The binder covers an exposed strand edge, a neighbouring helix and nearby loops on its target, a DUF4362 domain-containing protein from Exiguobacterium. Lysines and arginines surround a small hydrophobic patch on this surface.

Target sequence: MRKLGLIVCLLCLAGCGKYTMEEAKENGDIIVQNDVTNSDRFESFLKKSTQGKSDQIRITAFTTEGDPVLYDVKYDGKSYQYTSDSSRDQFGTTDDDRKNEVCKRLVKTTEKEQSVYTLRQCAKGADHELLRLPKQ

Starting minibinder, 78 residues: QDDYYYYFRYEYDGDDDYFYLEDYDYYYDSLSPEIQQLLQEFQQRRPRRDEFFQFLDNLPPGSEVEFGPELIIRIRLQ

Structure prediction before any mutation:
């Protein structure tokens, strides 16, 4: 009576879909949890947009359950390529969790206590909110 | 009527940390006195980048900044 085979199968399941806070920090991601970490990287990305220079960022948002959602934004000097990657779905497939499109504009909208950064004029029609930062 | 915006653009001048106004719209009198004063100061001298981004953060709610080689700034009018 050995239960080692079940342990091996559980280890395989435990390895799927992981992208930890430590990996996000090592990758230089902008991290959204309760607060925003590494917002200086986002400000650098905004500067590159004003210079017409290419740049790429990742914004990693953790859900209330602690699961990561990855947002990659690449500026090519003219437009923004938006990719979202959620490795979770209700039925266990992973291919349907990735979305990719091009957006023409990155817009900062001023609110009372924060600035909201949004991709607009996206090919699939929906705007994509990227980040909220406190003013100043 | 649609929303009216005070609209200007900023052209990036190399690696300079300074911002420079290109256009100055006739809706100026509809801006708050605080924004009017800052724009008058910016016309007399080029703002530093940190001064300009602080100005953008203090625009009226609903104001927008479109990023790119020319910044397009739309200040929400009351």
């Amino acid at each position: 009576m050995r239960k080692l085979g079940l342990i091996v199968c559980l280890l395989c399941l435990a390895g799927c879909g992981k992208y930890t806070m430590e990996e996000a920090k090592e990758n230089g991601d902008i991290i959204v949890q309760n607060d925003v970490t590494n917002s200086d990287r986002f400000e650098s990305f905004l500067k590159k947009s004003t210079q017409g220079k290419s740049d790429q960022i990742r914004i990693t948002a953790f859900t209330t359950e602690g699961d990561p959602v990855l947002y990659d934004v690449k500026y090519d000097g003219k437009s923004y390529q938006y990719t979202s990657d959620s490795s979770r779905d209700q039925f266990g497939t992973t291919d349907d969790d990735r979305k990719n499109e091009v957006c023409k504009r990155l817009v900062k909208t001023t609110e009372k206590e924060q600035s909201v950064y949004t991709l607009r004029q996206c090919a699939k029609g929906a705007d994509h909110e990227l980040l909220r930062l406190p003013k100043q | 009527q649609d929303d009216y915006y005070y609209y200007f653009r900023y052209e990036y001048d190399g690696d300079d940390d300074y911002f420079y106004l290109e256009d100055y719209d006739y809706y100026y009198d509809s801006l708050s006195p605080e924004i009017q004063q800052l724009l008058q100061e910016f016309q007399q001298r080029r703002p530093r980048r940190d001064e300009f981004f602080q100005f953008l953060d203090n625009l009226p709610p609903g104001s927008e900044v479109e990023f790119g080689p020319e910044l397009i700034i739309r200040i929400r009018l009351q």

The binder's third strand, G62 to F67, pairs with the backbone of target L106, K108 and T110, while its second helix reaches target K47, K108 and the C-terminal tail. All structures and binding effects here are computed and await experimental testing. Residues belong to the binder unless marked as the target's.

## Variant 1: D57Q

D57Q leaves computed binding about the same and is not kept. In the second helix, aspartate forms a salt bridge with target K108 and hydrogen bonds with target S115 and Q136. Glutamine only grazes this area, so those bonds appear dispensable.

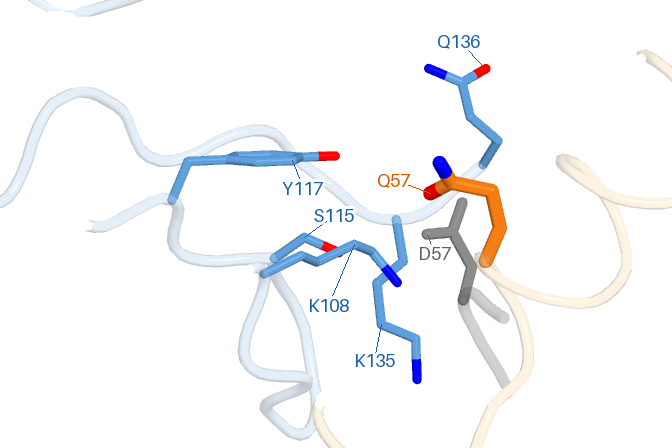
D57Q near target K108, S115, Y117, K135 and Q136, with the old side chain gray, the new one orange and target residues blue. Only one of the repeated predictions is pictured each time, with dashes for its possible hydrogen bonds; some don't hold up in repeat predictions, and the text doesn't count them.

## Variant 2: Q54Y

Q54Y is predicted to bind about as well as the start, so Q54 stays. This helix glutamine rests against target Q136, whereas tyrosine finds no lasting partner, suggesting that the contact contributes little.

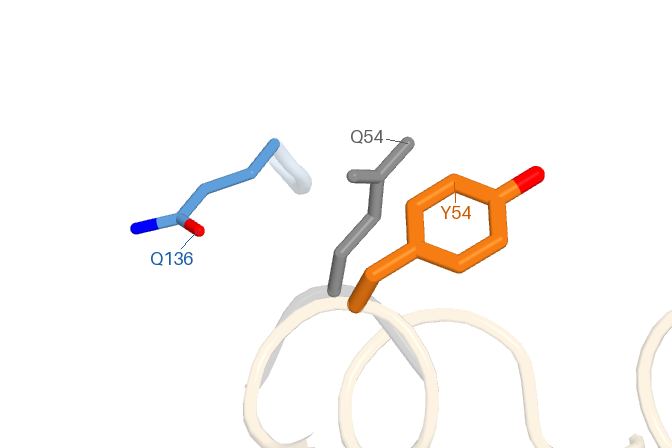
Q54Y beside target Q136.

## Variant 3: L59I+E64P

With L59I+E64P, computed binding falls sharply, and no reliable complex emerges. Loop residue L59 only skims the target, but strand residue E64 lies against target V107 and pairs with target R120. Proline removes that charge and may distort the strand, though neither edit is tested alone.

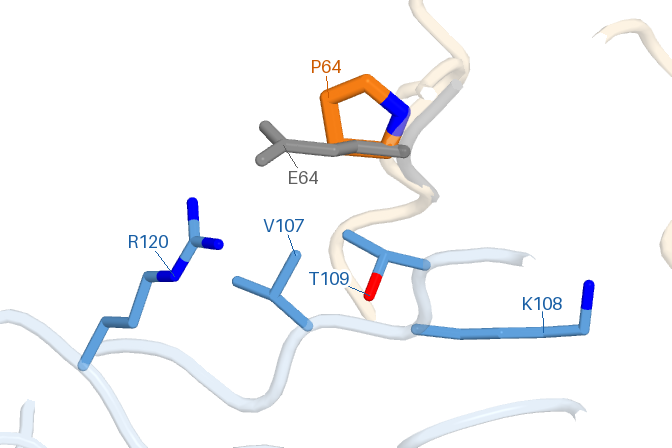
E64P with target V107, K108, T109 and R120.

## Variant 4: V65R

V65R is expected to be a weaker binder. Backbone pairing with target K108 survives, while L71 leaves target T50 and P69 meets target G52. Valine's branched shape probably supports the strand better, and arginine also brings positive charge to a basic surface.

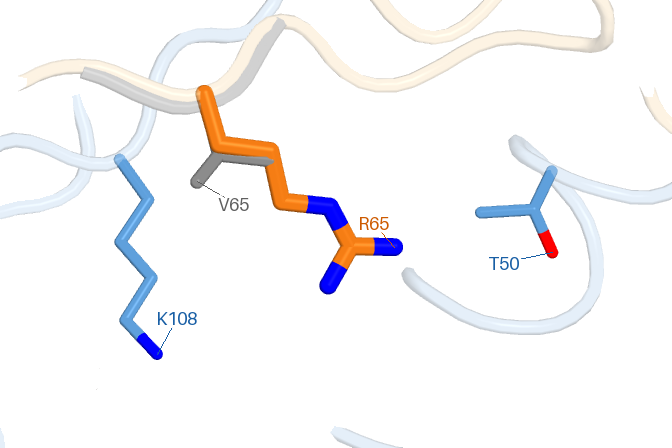
V65R with target T50 and K108.

## Variant 5: V65K+G68S

V65K+G68S is predicted to bind far more weakly. V65 normally pairs with target K108 and loop residue G68 brushes target S49 and T50, but this variant cannot be placed reliably. Lysine may share arginine's drawbacks, and serine may restrict the turn.

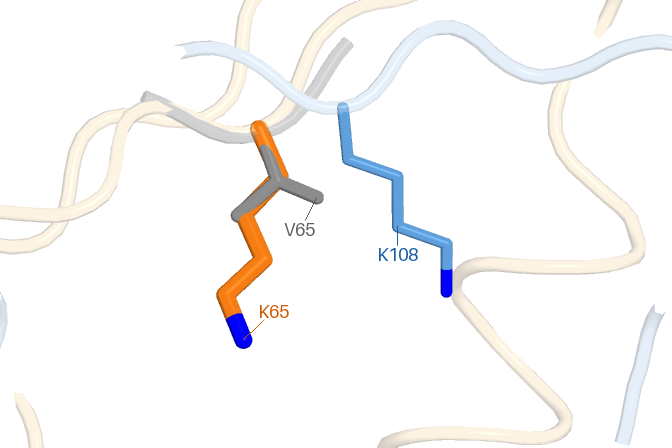
V65K beside target K108.

## Variant 6: R49Q+F52L

R49Q+F52L is predicted to bind more tightly and becomes the best design so far. R49, in the second helix, holds a positive charge close to target K47. Glutamine removes that likely repulsion and hydrogen-bonds to target T50, Q51 and the K47 backbone. F53 gains contact with target K47 and T50, and V65 with target K108, while L71 loses its packing. Position 52 has no stable target contact either way, but could contribute indirectly.

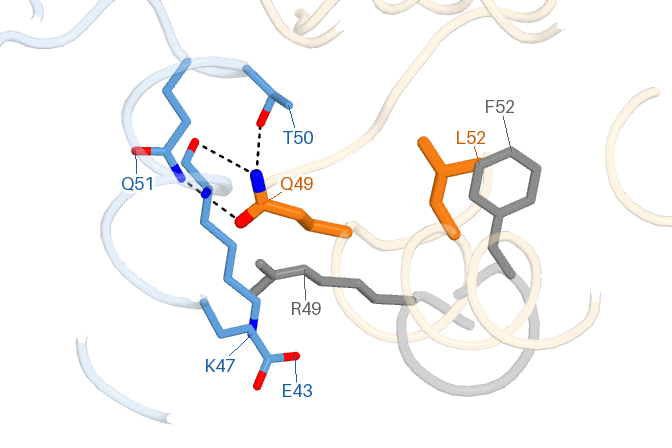
R49Q+F52L with target E43, K47, T50 and Q51.

## Variant 7: F53D+V65W

Computed binding drops steeply with F53D+V65W. From the second helix, F53 covers target L46, K47 and T50. Aspartate abandons this patch, and Q49 loses its hold on target K47 and T50. Tryptophan retains valine's contacts with target K108, which points toward F53D without isolating it.

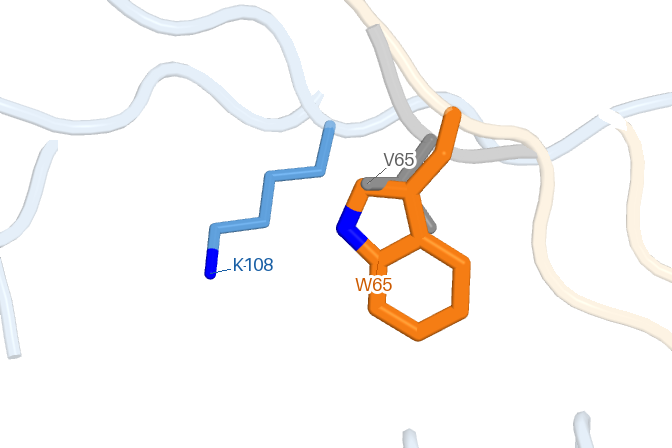
V65W beside target K108.

## Variant 8: G62D

G62D makes no appreciable difference to computed binding and is set aside. Either residue pairs with target T110 through the backbone, which may explain the tolerance. P61 loses contact with target E111 and K112, while Y10 reaches target T50.

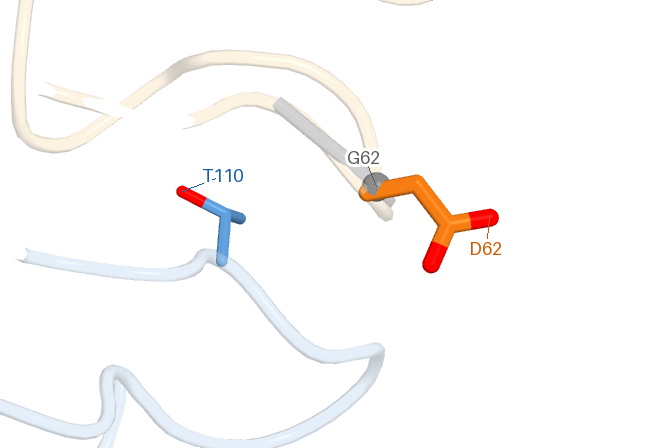
G62D beside target T110.

## Variant 9: F19Y+D57Q

F19Y+D57Q is expected to be a stronger binder, and both edits carry forward. Position 19, in the second strand, loses contact with target T50, and position 57 gives up its salt bridge to target K108. The F67 backbone gains a hydrogen bond to target Y80, while Q49 loses one to target K47. These exchanges do not clearly explain the gain. D57Q alone is neutral in the starting design, hinting at F19Y or a combined effect.

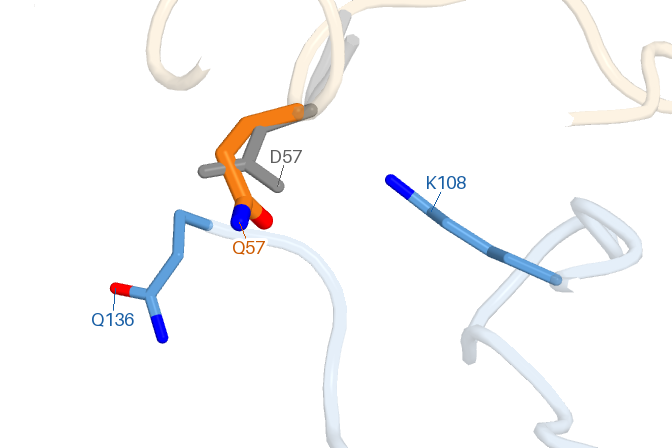
D57Q with target K108 and Q136.

## Variant 10: F53I

Computed binding goes down with F53I. Isoleucine keeps none of the ring's contacts with target L46, K47 and T50, and the bond from F67 to target Y80 disappears. Hydrophobicity alone seems insufficient without phenylalanine's reach and flat shape.

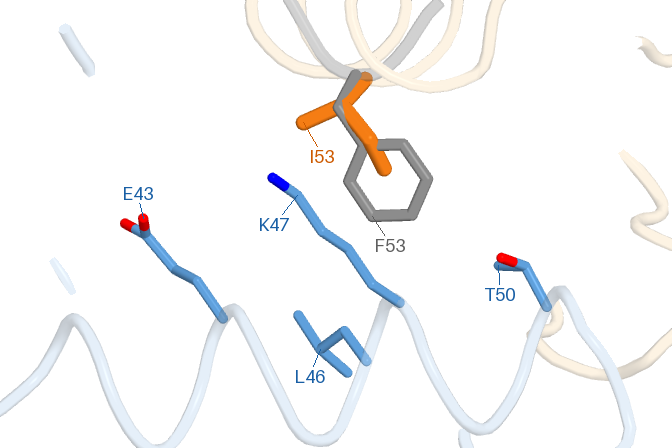
F53I with target E43, L46, K47 and T50.

## Variant 11: F53E+L56K

F53E+L56K is predicted to bind much more weakly, with no dependable bound arrangement. Both helix positions trade hydrophobic side chains for charged ones. Glutamate probably suits the patch around target L46 poorly, while lysine could repel target K108, to which the L56 backbone normally bonds.

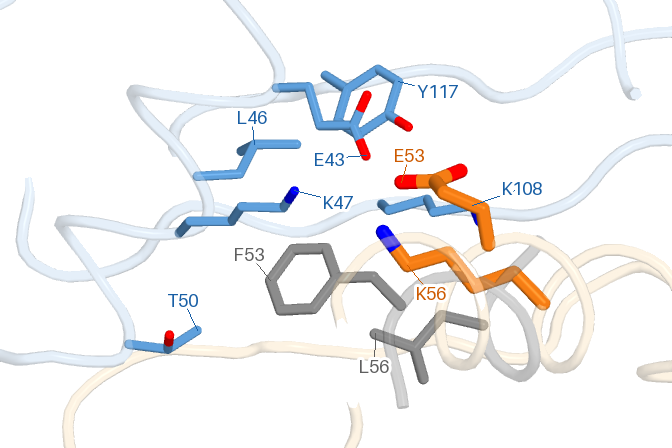
F53E+L56K laid onto the earlier design's pose, with target L46, K47, T50, K108 and Y117.

## Variant 12: L71V

L71V leaves computed binding essentially level and is not adopted. In the fourth strand, valine sits against target T50, which leucine only brushes. Lost contacts between Q49 and target Q51, and between the V65 side chain and target K108, may offset this.

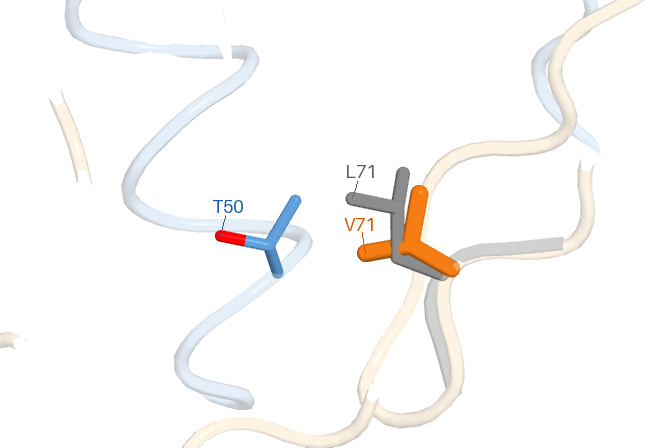
L71V beside target T50.

## Variant 13: Y12F

Y12F is expected to match the best design so far, and Y12 remains. Either ring leans from the first strand onto target Q51, so the hydroxyl appears unnecessary.

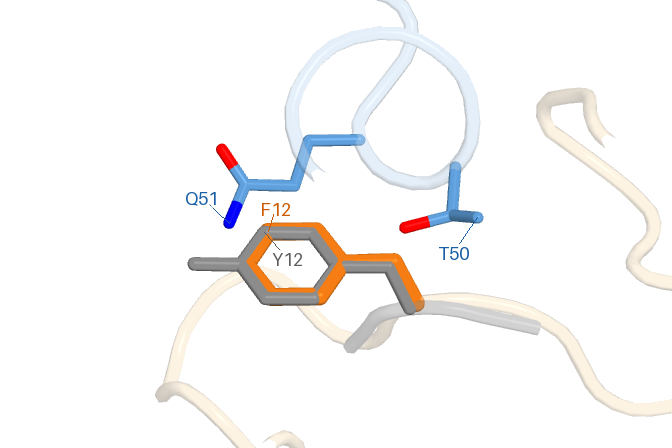
Y12F with target T50 and Q51.

## Variant 14: L59W

L59W is expected to be a far weaker binder. Both side chains merely skim target T110 and K135, so direct contacts do not explain the drop. F67 loses its bond to target Y80, perhaps because extra bulk in the loop shifts the strand that follows.

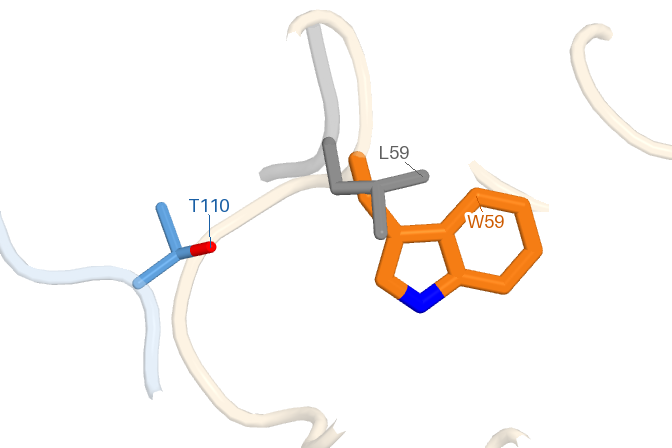
L59W beside target T110.

## Variant 15: V65L+F67L

V65L+F67L sends computed binding down sharply. Both strand positions keep their backbone pairing, but L67 holds only target T50 and L106, losing target L46, Y80, K108 and Y117. F53 also slips off target K47. An underfilled hydrophobic patch is a plausible cause, although V65L may contribute.

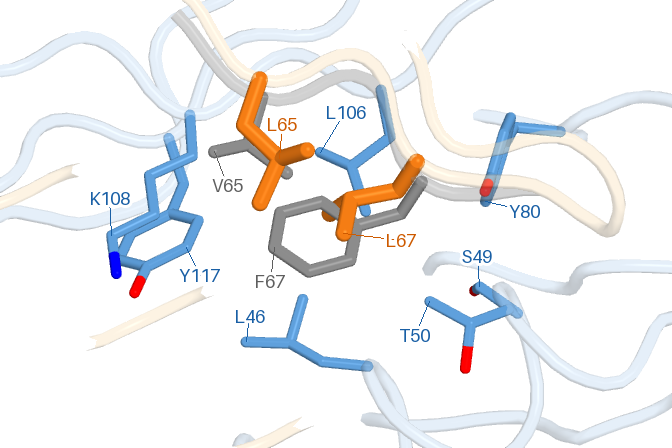
V65L+F67L with target L46, T50, Y80, L106, K108 and Y117.

## Variant 16: E64Y+V65Y

E64Y+V65Y is predicted to bind far more weakly, and its placement is uncertain. Tyrosine cannot replace the salt bridge from E64 to target R120, and adjacent large rings may crowd the strand pairing around target V107 and K108.

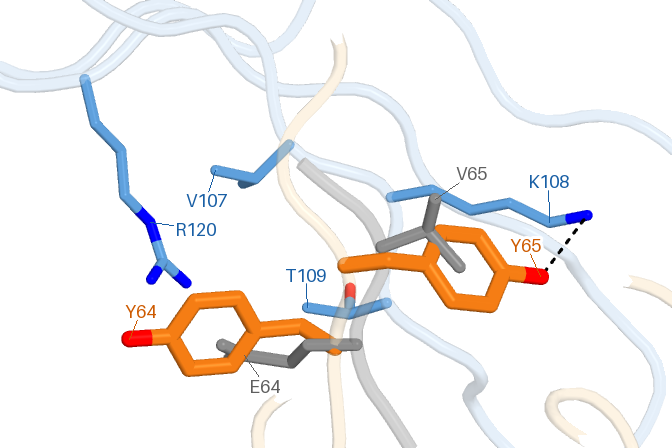
E64Y+V65Y with target V107, K108, T109 and R120.

## Variant 17: F53W+P60Y

Computed binding is much lower for F53W+P60Y, which yields no convincing complex. Tryptophan may be too large for the F53 site on target L46, K47 and T50. Replacing P60, which only grazes target T110, could also loosen the loop.

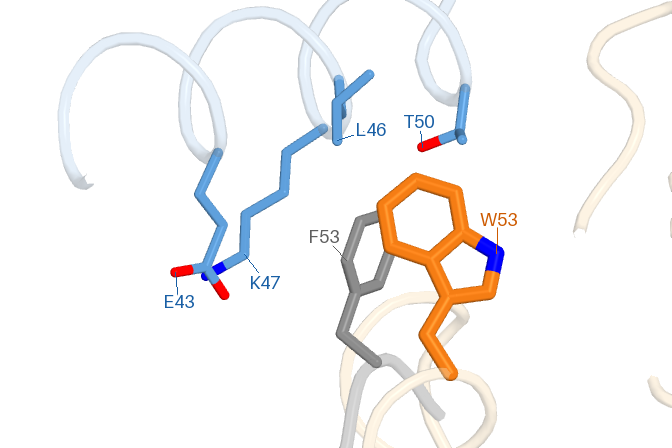
F53W laid onto the earlier design's pose, with target E43, L46, K47 and T50.

## Variant 18: L59F+L71P

L59F+L71P is expected to be a much weaker binder. F59 stays peripheral near target T110, P71 loses leucine's light touch on target T50, and hydrogen bonds to target Q51 and Y80 vanish elsewhere. Bulk at 59, proline in the fourth strand, or both may disturb the fold.

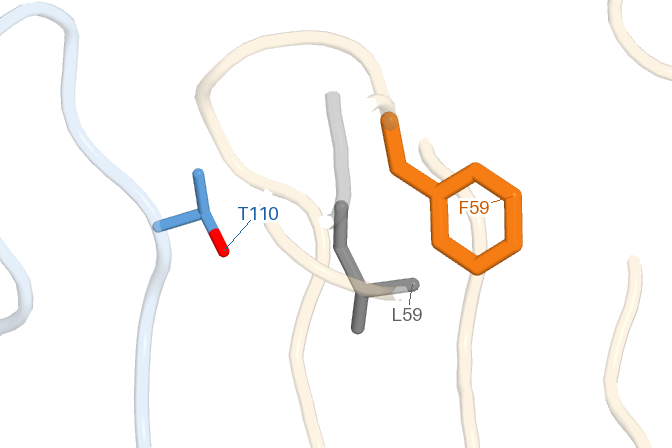
L59F beside target T110.

## Variant 19: P61D

P61D is predicted to bind more tightly and is kept. The loop proline rests against target E111 and K112, whereas aspartate forms a salt bridge with target K135. Y10 replaces Y12 against target Q51, while Q49 loses its bond to that residue and F53 leaves target T50. The new charge pair plausibly outweighs these losses.

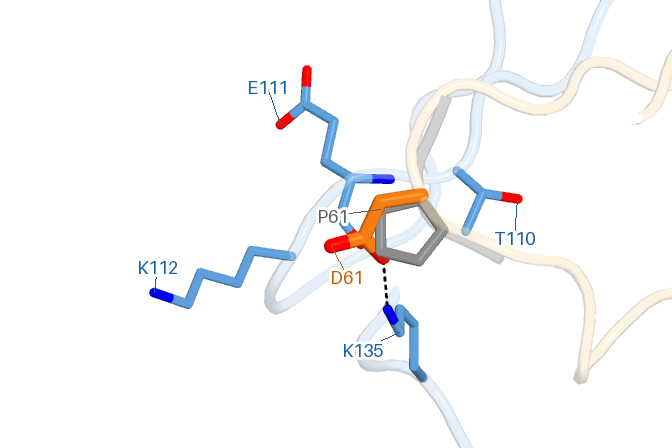
P61D with target T110, E111, K112 and K135.

## What the target wants

The best design overall carries F19Y+R49Q+F52L+D57Q+P61D and is predicted to bind far more tightly than the start, with a confidently modelled interface.

Final sequence: QDDYYYYFRYEYDGDDDYYYLEDYDYYYDSLSPEIQQLLQEFQQRRPRQDELFQFLQNLPDGSEVEFGPELIIRIRLQ

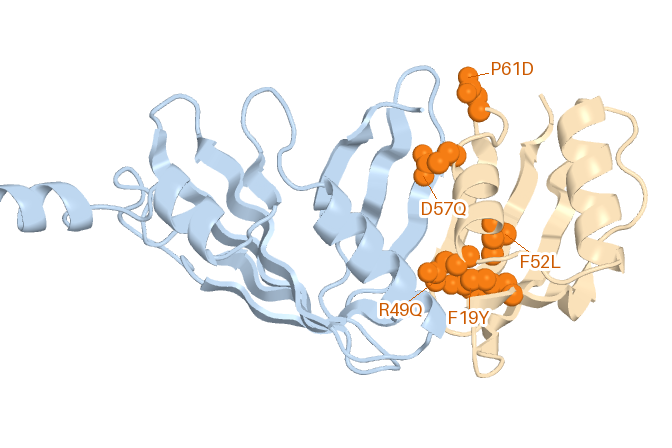
The final complex, with the target pale blue, the binder pale orange and side chains that differ from the start as orange spheres.

The predictions favor an intact binder strand from 62 to 67, paired with target L106, K108 and T110. Along it, compact V65 lies against target K108, and acidic E64 and E66 meet target R120 and R105. Phenylalanine is preferred at 53, against target L46 and K47, and apparently at 67, over target L46, L106 and Y117.

At the rim, the predictions favor neutral, polar Q49 near target K47 and acidic D61 near target K135. Q49 is supported only together with L52. Likewise Y19, which hydrogen-bonds to target T50 in the final model, is supported only together with Q57. Positions 12, 54, 57, 62 and 71 each tolerate the single edit tried.

The predictions argue directly against isoleucine at 53, tryptophan at 59 and arginine at 65. Paired edits also caution against charged residues at 53 or 56, a smaller side chain at 67, and proline within the strands.